Substitutions in a minibinder against the Halorubrum ezzemoulense AbiEii toxin

The target is the nucleotidyl transferase AbiEii toxin (type IV toxin-antitoxin system) of Halorubrum ezzemoulense, possibly just one domain of it.

Target sequence: MLSASPSGSSPEAVASNRLYSVEEIFAEKLRAIYQRGAARDYYDLYQLLETDSVAINFADVEPAFDAKCKHDGLTVDLNDGLPDEQQETIRHQWETTLPDLTGDPPAFEMVWEQLDTAISQQGSP

Starting minibinder: MSEAQRRRLAELRDRHRKLSEFKPFFLAGAAADPDYSPELVGKFRAYFERRLAQYREAIREVLQ

Modelled complex:
């Protein structure tokens, strides 16, 4: 089967205008927090902020998050911040299990507060 | 090479190193996650590969 593009102006950029962005990845891990909640999910979100935060537009995170939540049947208001009922469980995992995966993770209380602030402040990182 | 170029290079190498170290950790967790299809994990991998390539290109340009 022949697949030919008649010129260098191929519309591959149109298909890629929805290239998987850091906002899409952040939104997916944030959804995972509300569905199940694991220290690894919190660590992944923090690391996305640490490694590529200059690219994250939180105004784009929220609609991606809402769409993913609707798809999974979750109802979450990010203005309420992180799910407080998880905090003690995640703190325990941070101390007992997470180091086996990461080595020397950052301080749990700092990560929790930074993520809680970031997700509860729409349009204000 | 100028002092500004040296600082730019060090910054780019540091960002590339951090992202390169995070990539296998993130993808291993995603691949083991029953919520994530192989297609979605592939999209995660494509993001990391694209960003790493961008850092490598930026480094190459400074070294010219």
């Amino acid at each position: 089967m022949l697949s030919a593009s008649p010129s260098g102006s191929s519309p591959e950029a149109v298909a890629s205008n929805r290239l998987y962005s850091v906002e899409e990845i952040f939104a997916e891990k944030l959804r995972a927090i509300y569905q199940r909640g694991a220290a690894r999910d919190y660590y992944d979100l923090y690391q996305l902020l640490e490694t590529d935060s200059v690219a994250i537009n939180f105004a784009d995170v929220e609609p991606a998050f809402d769409a993913k939540c609707k798809h999974d049947g979750l109802t979450v208001d990010l203005n309420d911040g992180l799910p407080d009922e998880q905090q003690e469980t995640i703190r325990h995992q941070w101390e007992t299990t997470l180091p086996d995966l990461t080595g020397d993770p950052p301080a749990f209380e700092m990560v929790w507060e930074q993520l809680d602030t970031a997700i509860s402040q729409q349009g204000s990182p | 090479m100028s002092e500004a170029q040296r600082r730019r290079l060090a910054e780019l190498r540091d960002r590339h190193r951090k992202l390169s170290e995070f990539k296998p950790f993130f993808l291993a967790g995603a691949a083991a996650d029953p919520d994530y299809s192989p297609e979605l994990v592939g999209k995660f991998r494509a993001y990391f590969e694209r960003r790493l390539a961008q850092y490598r290109e930026a480094i190459r340009e400074v070294l010219q």

The structures here are predicted, and every binding outcome is computed from them rather than measured.

1. The first variant is F44->L, in the binder's second helix, where the phenylalanine rests against target Y20 and I25. Predicted binding deteriorates. Leucine still reaches both residues, but the hydrogen bond from binder Y36 to target E28 disappears. It may fill the space less well than the ring, though the contacts alone don't settle the cause. The starting design remains the parent, meaning the best design so far.

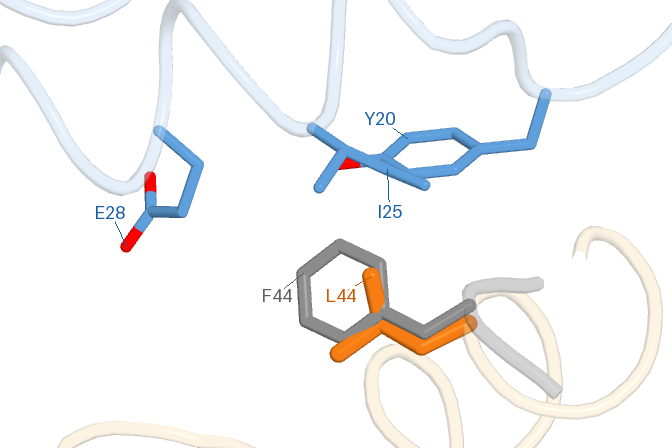
F44->L beside target Y20, I25 and E28, with the old side chain in gray, the new one in orange and target residues in blue. Here and below, any dashes link polar atoms that lie close in one sampled model; a bond that most other predictions lack is treated as absent in the text.

2. F44->Y adds a hydroxyl to that same ring against target Y20 and I25. Carrying it, the binder is predicted to bind like the parent. Tyrosine keeps both contacts, so the ring probably does the same job while the hydroxyl adds little. F44 stays.

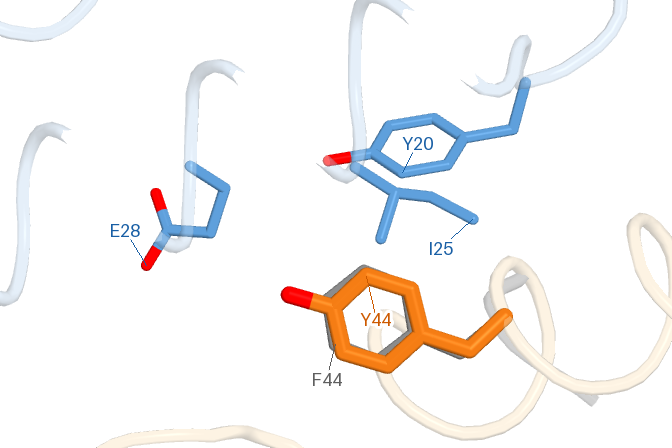
F44->Y with target Y20, I25 and E28.

3. A53->E/A58->E replaces two alanines in the second helix, neither in steady contact with the target. With this pair, the modelled binder appears to hold on just as tightly. The glutamates find no partners either, which likely explains why the extra negative charge makes no difference. The parent is unchanged.

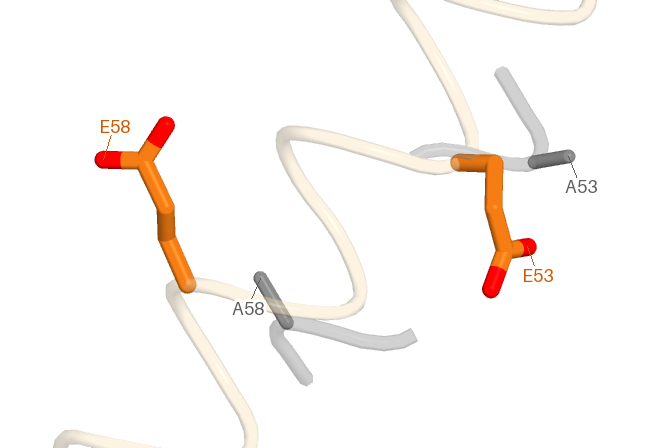
A53->E/A58->E, with no target residue near enough to draw.

4. Next is L40->Q, at a second-helix leucine that leans on target Y20. The prediction is that it enhances binding. Glutamine makes no lasting target contact, so no new interaction explains the gain. Perhaps a polar side chain suits a partly exposed spot, and the leucine contact was worth little. This variant becomes the parent.

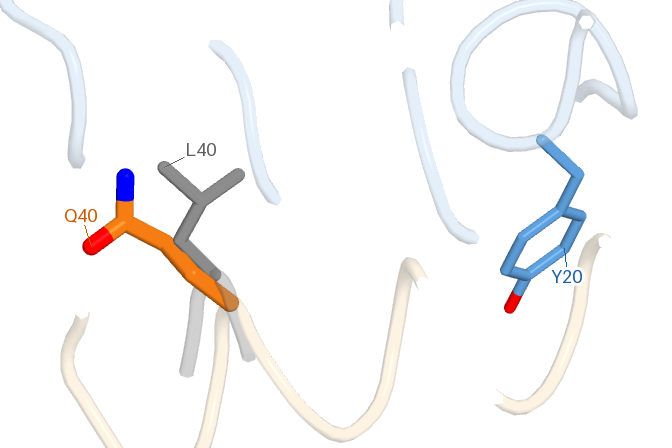
L40->Q with target Y20.

5. Y36->S shortens a tyrosine in the binder's loop that both lies against target E28 and hydrogen bonds to it. Here the predicted affinity slips. Serine only grazes E28, and the binder shifts on the target. Both side chains have a hydroxyl, but it probably takes tyrosine's ring to carry that group out to the carboxylate and supply packing along the way. Y36 stays.

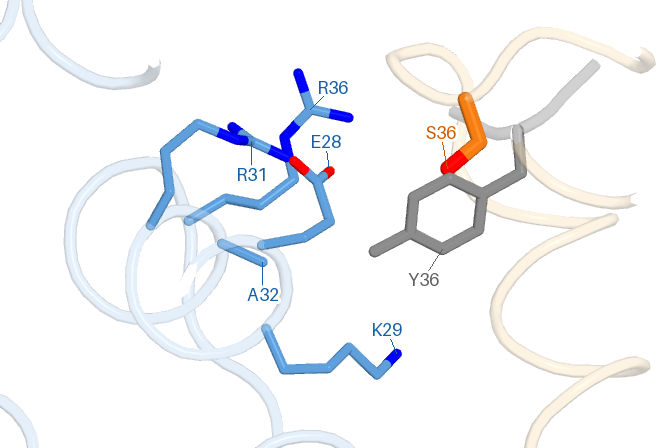
Y36->S with target E28, K29, R31, A32 and R36.

6. F44->W enlarges a ring whose steady contact in this parent is target I25. Predicted binding remains comparable. Tryptophan keeps I25, reaches target E28 and hydrogen bonds to target E24, while the binder settles into a different position. The rearrangement may offset whatever the new contacts offer. The parent keeps F44.

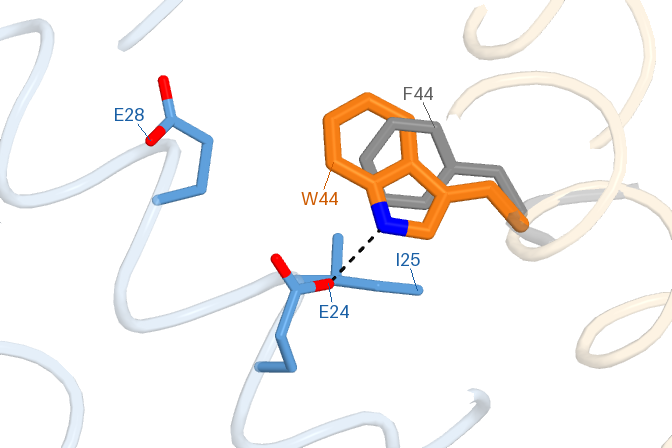
F44->W with target E24, I25 and E28, the old binder laid onto the new pose.

7. R50->N changes a second-helix arginine that touched target L19 in the starting design but has no stable contact in this parent. Carrying N50, the binder is predicted to bind better than the parent. Asparagine sits against target L19, and elsewhere binder F22 picks up target T51 and binder R51 packs against target D52. A compact, neutral side chain plausibly lets the helix seat better than a long, mobile, charged one does. N50 joins Q40 in the new parent.

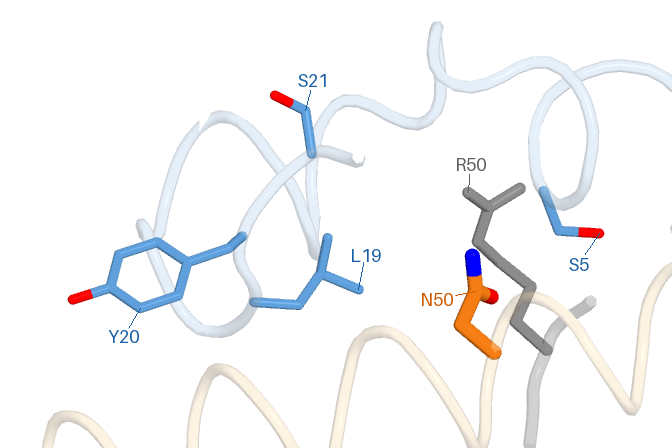
R50->N with target S5, L19, Y20 and S21.

8. F44->G removes the side chain that lies against target Y20 and I25. With glycine, the binder appears in the model to bind far less tightly. Position 44 now just brushes I25, and the binder shifts. Its A46 and Y47 gain packing on target Y20 and D52, respectively, but it loses the Y36 hydrogen bond to target E28, the F22 contact with target T51 and the K43 contact with target L19. Glycine likely leaves a hole in the hydrophobic interface, and it is also a poor helix former. The substitution is dropped.

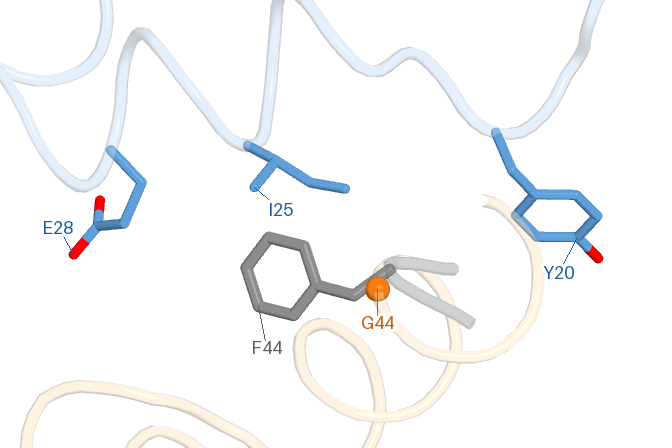
F44->G with target Y20, I25 and E28.

9. D14->E lengthens a first-helix acid that has no regular partner on the target. The computed verdict is essentially no change in binding. Glutamate stays clear of the target too, as one might expect when the same charge is kept away from the interface. Binder F22 loses touch with target T51, apparently at little cost. The parent stands.

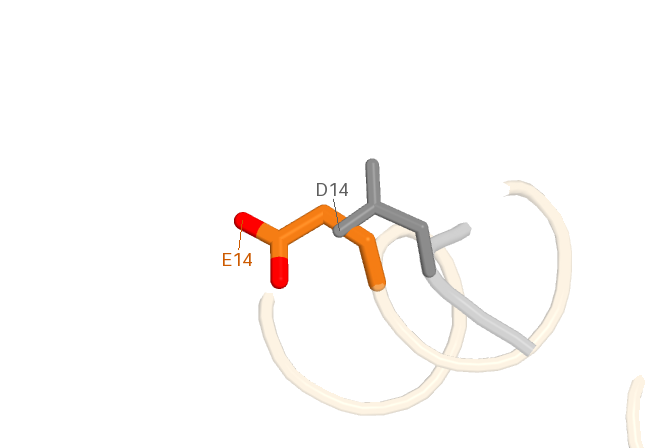
D14->E, with no target residue within drawing distance.

10. F44->I puts a branched aliphatic residue in place of the ring on target Y20 and I25. Predicted affinity is preserved. Isoleucine touches both, so aromaticity seems dispensable. The binder's Y36 hydrogen bond to target E28 goes, just as with leucine, so that loss alone can't explain variant 1. Side-chain shape may separate these isomers, but they were also tried on different parents. F44 is retained.

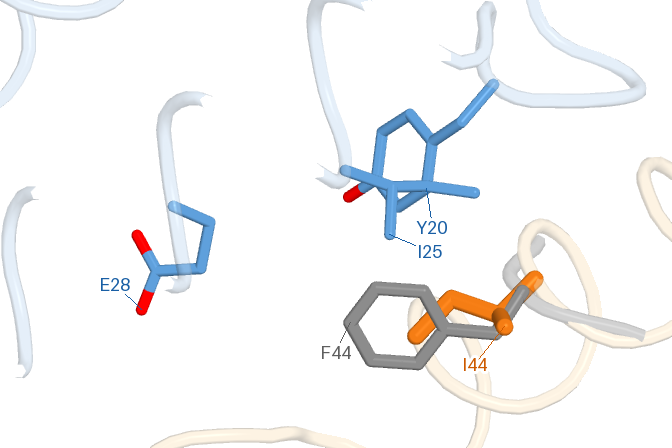
F44->I with target Y20, I25 and E28.

11. D33->E extends the loop aspartate that forms a salt bridge with target R36. Binding deteriorates in the prediction. Glutamate keeps the bridge and even packs against the arginine, so the contacts don't account for the drop. The extra methylene may add flexibility or fit the loop less well. Keeping the charge is evidently not enough, and D33 stays.

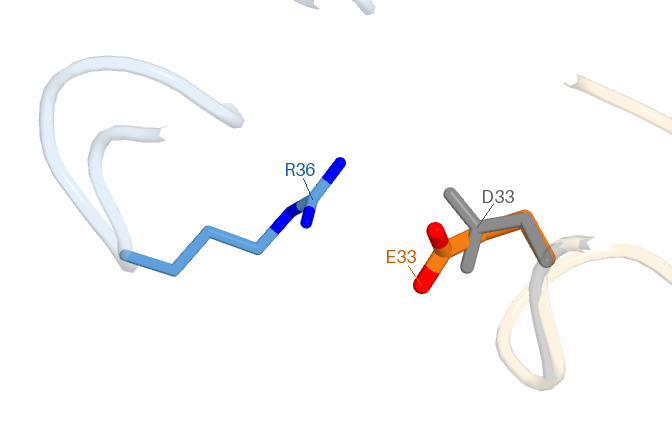
D33->E with target R36.

12. R15->K/P24->R changes two first-helix positions, where the arginine touches target V54 and the proline has no consistent target contact. Carrying both, the binder is expected to bind better than the parent. K15 only skims target S53, R24 finds no steady partner, and a backbone hydrogen bond between binder K43 and target Y20 is lost, so the contacts offer no clear explanation. Removing a proline could steady the helix that carries binder F22, F25 and F26, but neither substitution is tested alone. Both go into the new parent.

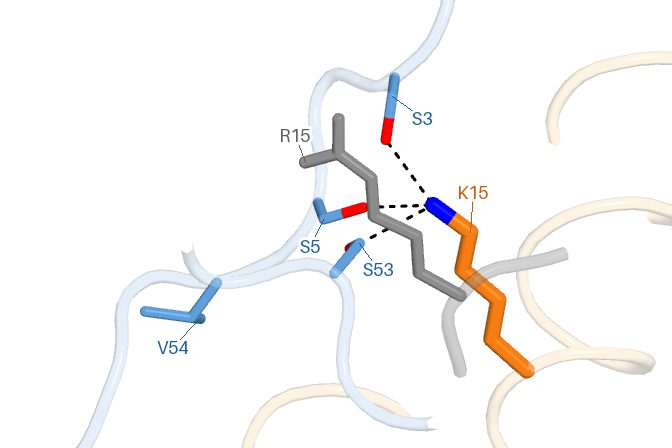
R15->K with target S3, S5, S53 and V54.

13. F26->L/R51->E alters both helices. Binder F26 sits against target I25, K29 and D44, while binder R51 touches target G8 and D52 and forms a salt bridge with the latter. With the pair, predicted binding is far weaker. L26 reaches only D44, and E51 touches target V54 instead of its old partners. The binder moves, gaining contacts with target S53 and S21 but losing the D35 salt bridge to target R31 and the K43 contact with target L19. Reduced hydrophobic coverage and an acid placed near D52 are both plausible causes, and this variant can't separate them. Neither is kept.

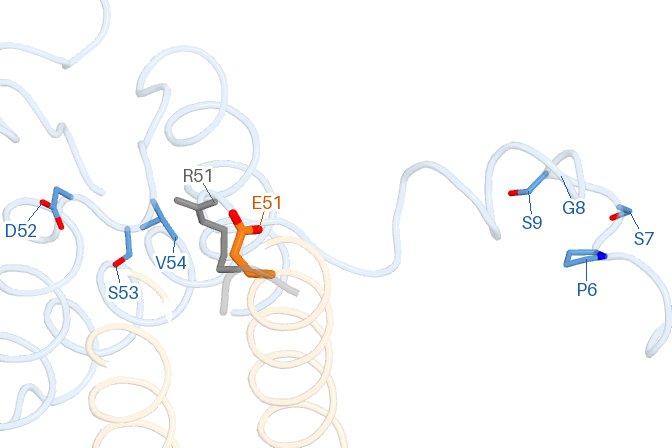
R51->E with target P6, S7, G8, S9, D52, S53 and V54.

14. D33->Q/F44->L neutralizes the loop's partner for target R36 and replaces the ring on target Y20 and I25. The prediction is a large reduction in binding. Q33 loses the salt bridge and makes only glancing contact with target K29 and D41. L44 keeps both neighbors, but the binder's Y36 hydrogen bond to target E28 goes again. Binder D35 also moves away from the like-charged E28, which isn't enough to compensate. Leucine alone caused a smaller drop on an earlier parent, suggesting that Q33 adds to the cost. The parent is unchanged.

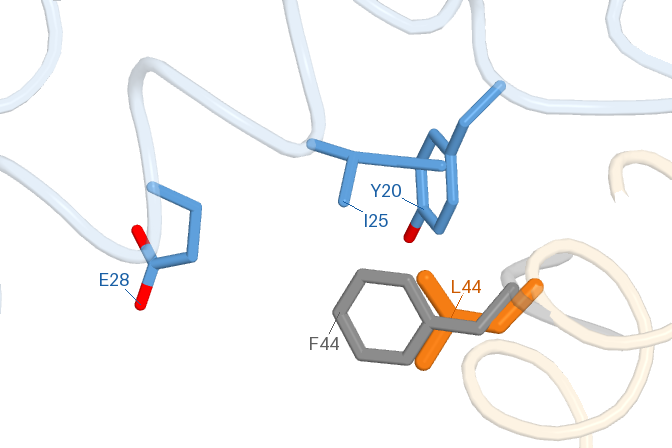
F44->L with target Y20, I25 and E28.

15. F44->V puts a small branched side chain at the site facing target Y20 and I25. The modelled affinity slips. Valine touches I25 but not Y20, and the binder shifts, losing the Y36 hydrogen bond to target E28 and the contacts of K43 and A46 with target L19. Valine is one carbon short of the tolerated isoleucine, so it probably lacks the reach to span this patch. F44 stays.

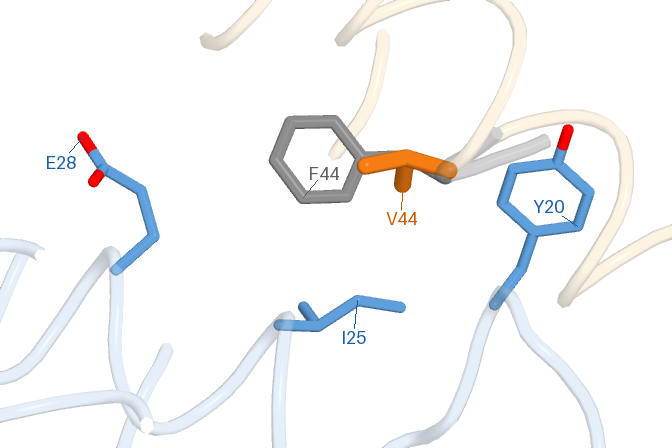
F44->V with target Y20, I25 and E28.

16. D33->F exchanges the acid paired with target R36 for an aromatic ring. Predicted binding deteriorates sharply. Phenylalanine lies against target R36 and R40 but cannot form a salt bridge. The binder shifts, its D35 leaves the vicinity of target E28, and its K43 and A46 come off target L19. Together with the glutamate and glutamine variants, this suggests that position 33 needs both a negative charge and a short side chain. The substitution is not kept.

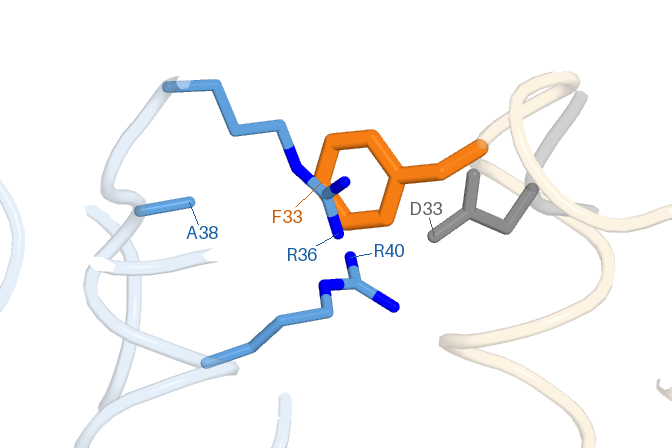
D33->F with target R36, A38 and R40.

The best design overall is variant 12, which carries R15->K/P24->R/L40->Q/R50->N. It is predicted to bind far better than the starting design, and its interface is modelled with confidence.

Final minibinder: MSEAQRRRLAELRDKHRKLSEFKRFFLAGAAADPDYSPEQVGKFRAYFENRLAQYREAIREVLQ

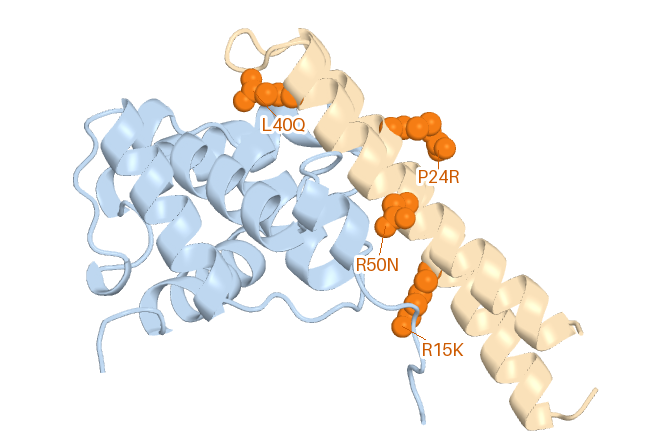
The final complex, with the target in pale blue, the binder in pale orange and the side chains that differ from the start as orange spheres.

The predictions favor an aromatic core on the binder. On the first helix, F22 covers target D44, Q47, L48 and T51, F25 covers target R40, Y43, L101 and T102, and F26 covers target I25, K29 and D44. On the second, Y47 lies against target V22 and I25 and hydrogen bonds to target D52. Of these, only F26 is varied, and only in a pair, so their importance is largely inferred from the structure. Binder position 44 needs a large hydrophobic side chain that fits against target Y20 and I25. Phenylalanine, tyrosine, tryptophan and isoleucine do about equally well, while leucine, valine and especially glycine are best avoided.

Around that core, the models favor specific polar partners: a short acid at binder position 33 for target R36, a tyrosine at 36 for target E28, and probably an arginine at 51 for target D52. Binder D35 adds salt bridges to target R31 and R36, though it sits close to the like-charged E28. Avoid lengthening or neutralizing D33, cutting Y36 back to serine, or combining a smaller residue at 26 with an acid at 51.

At the edge near target L19 and Y20, the predictions prefer neutral polar side chains, Q40 and N50, and on the first helix they prefer K15 with R24 as a pair. Glutamates at binder positions 14, 53 and 58, away from the target, are tolerated but bring no predicted gain.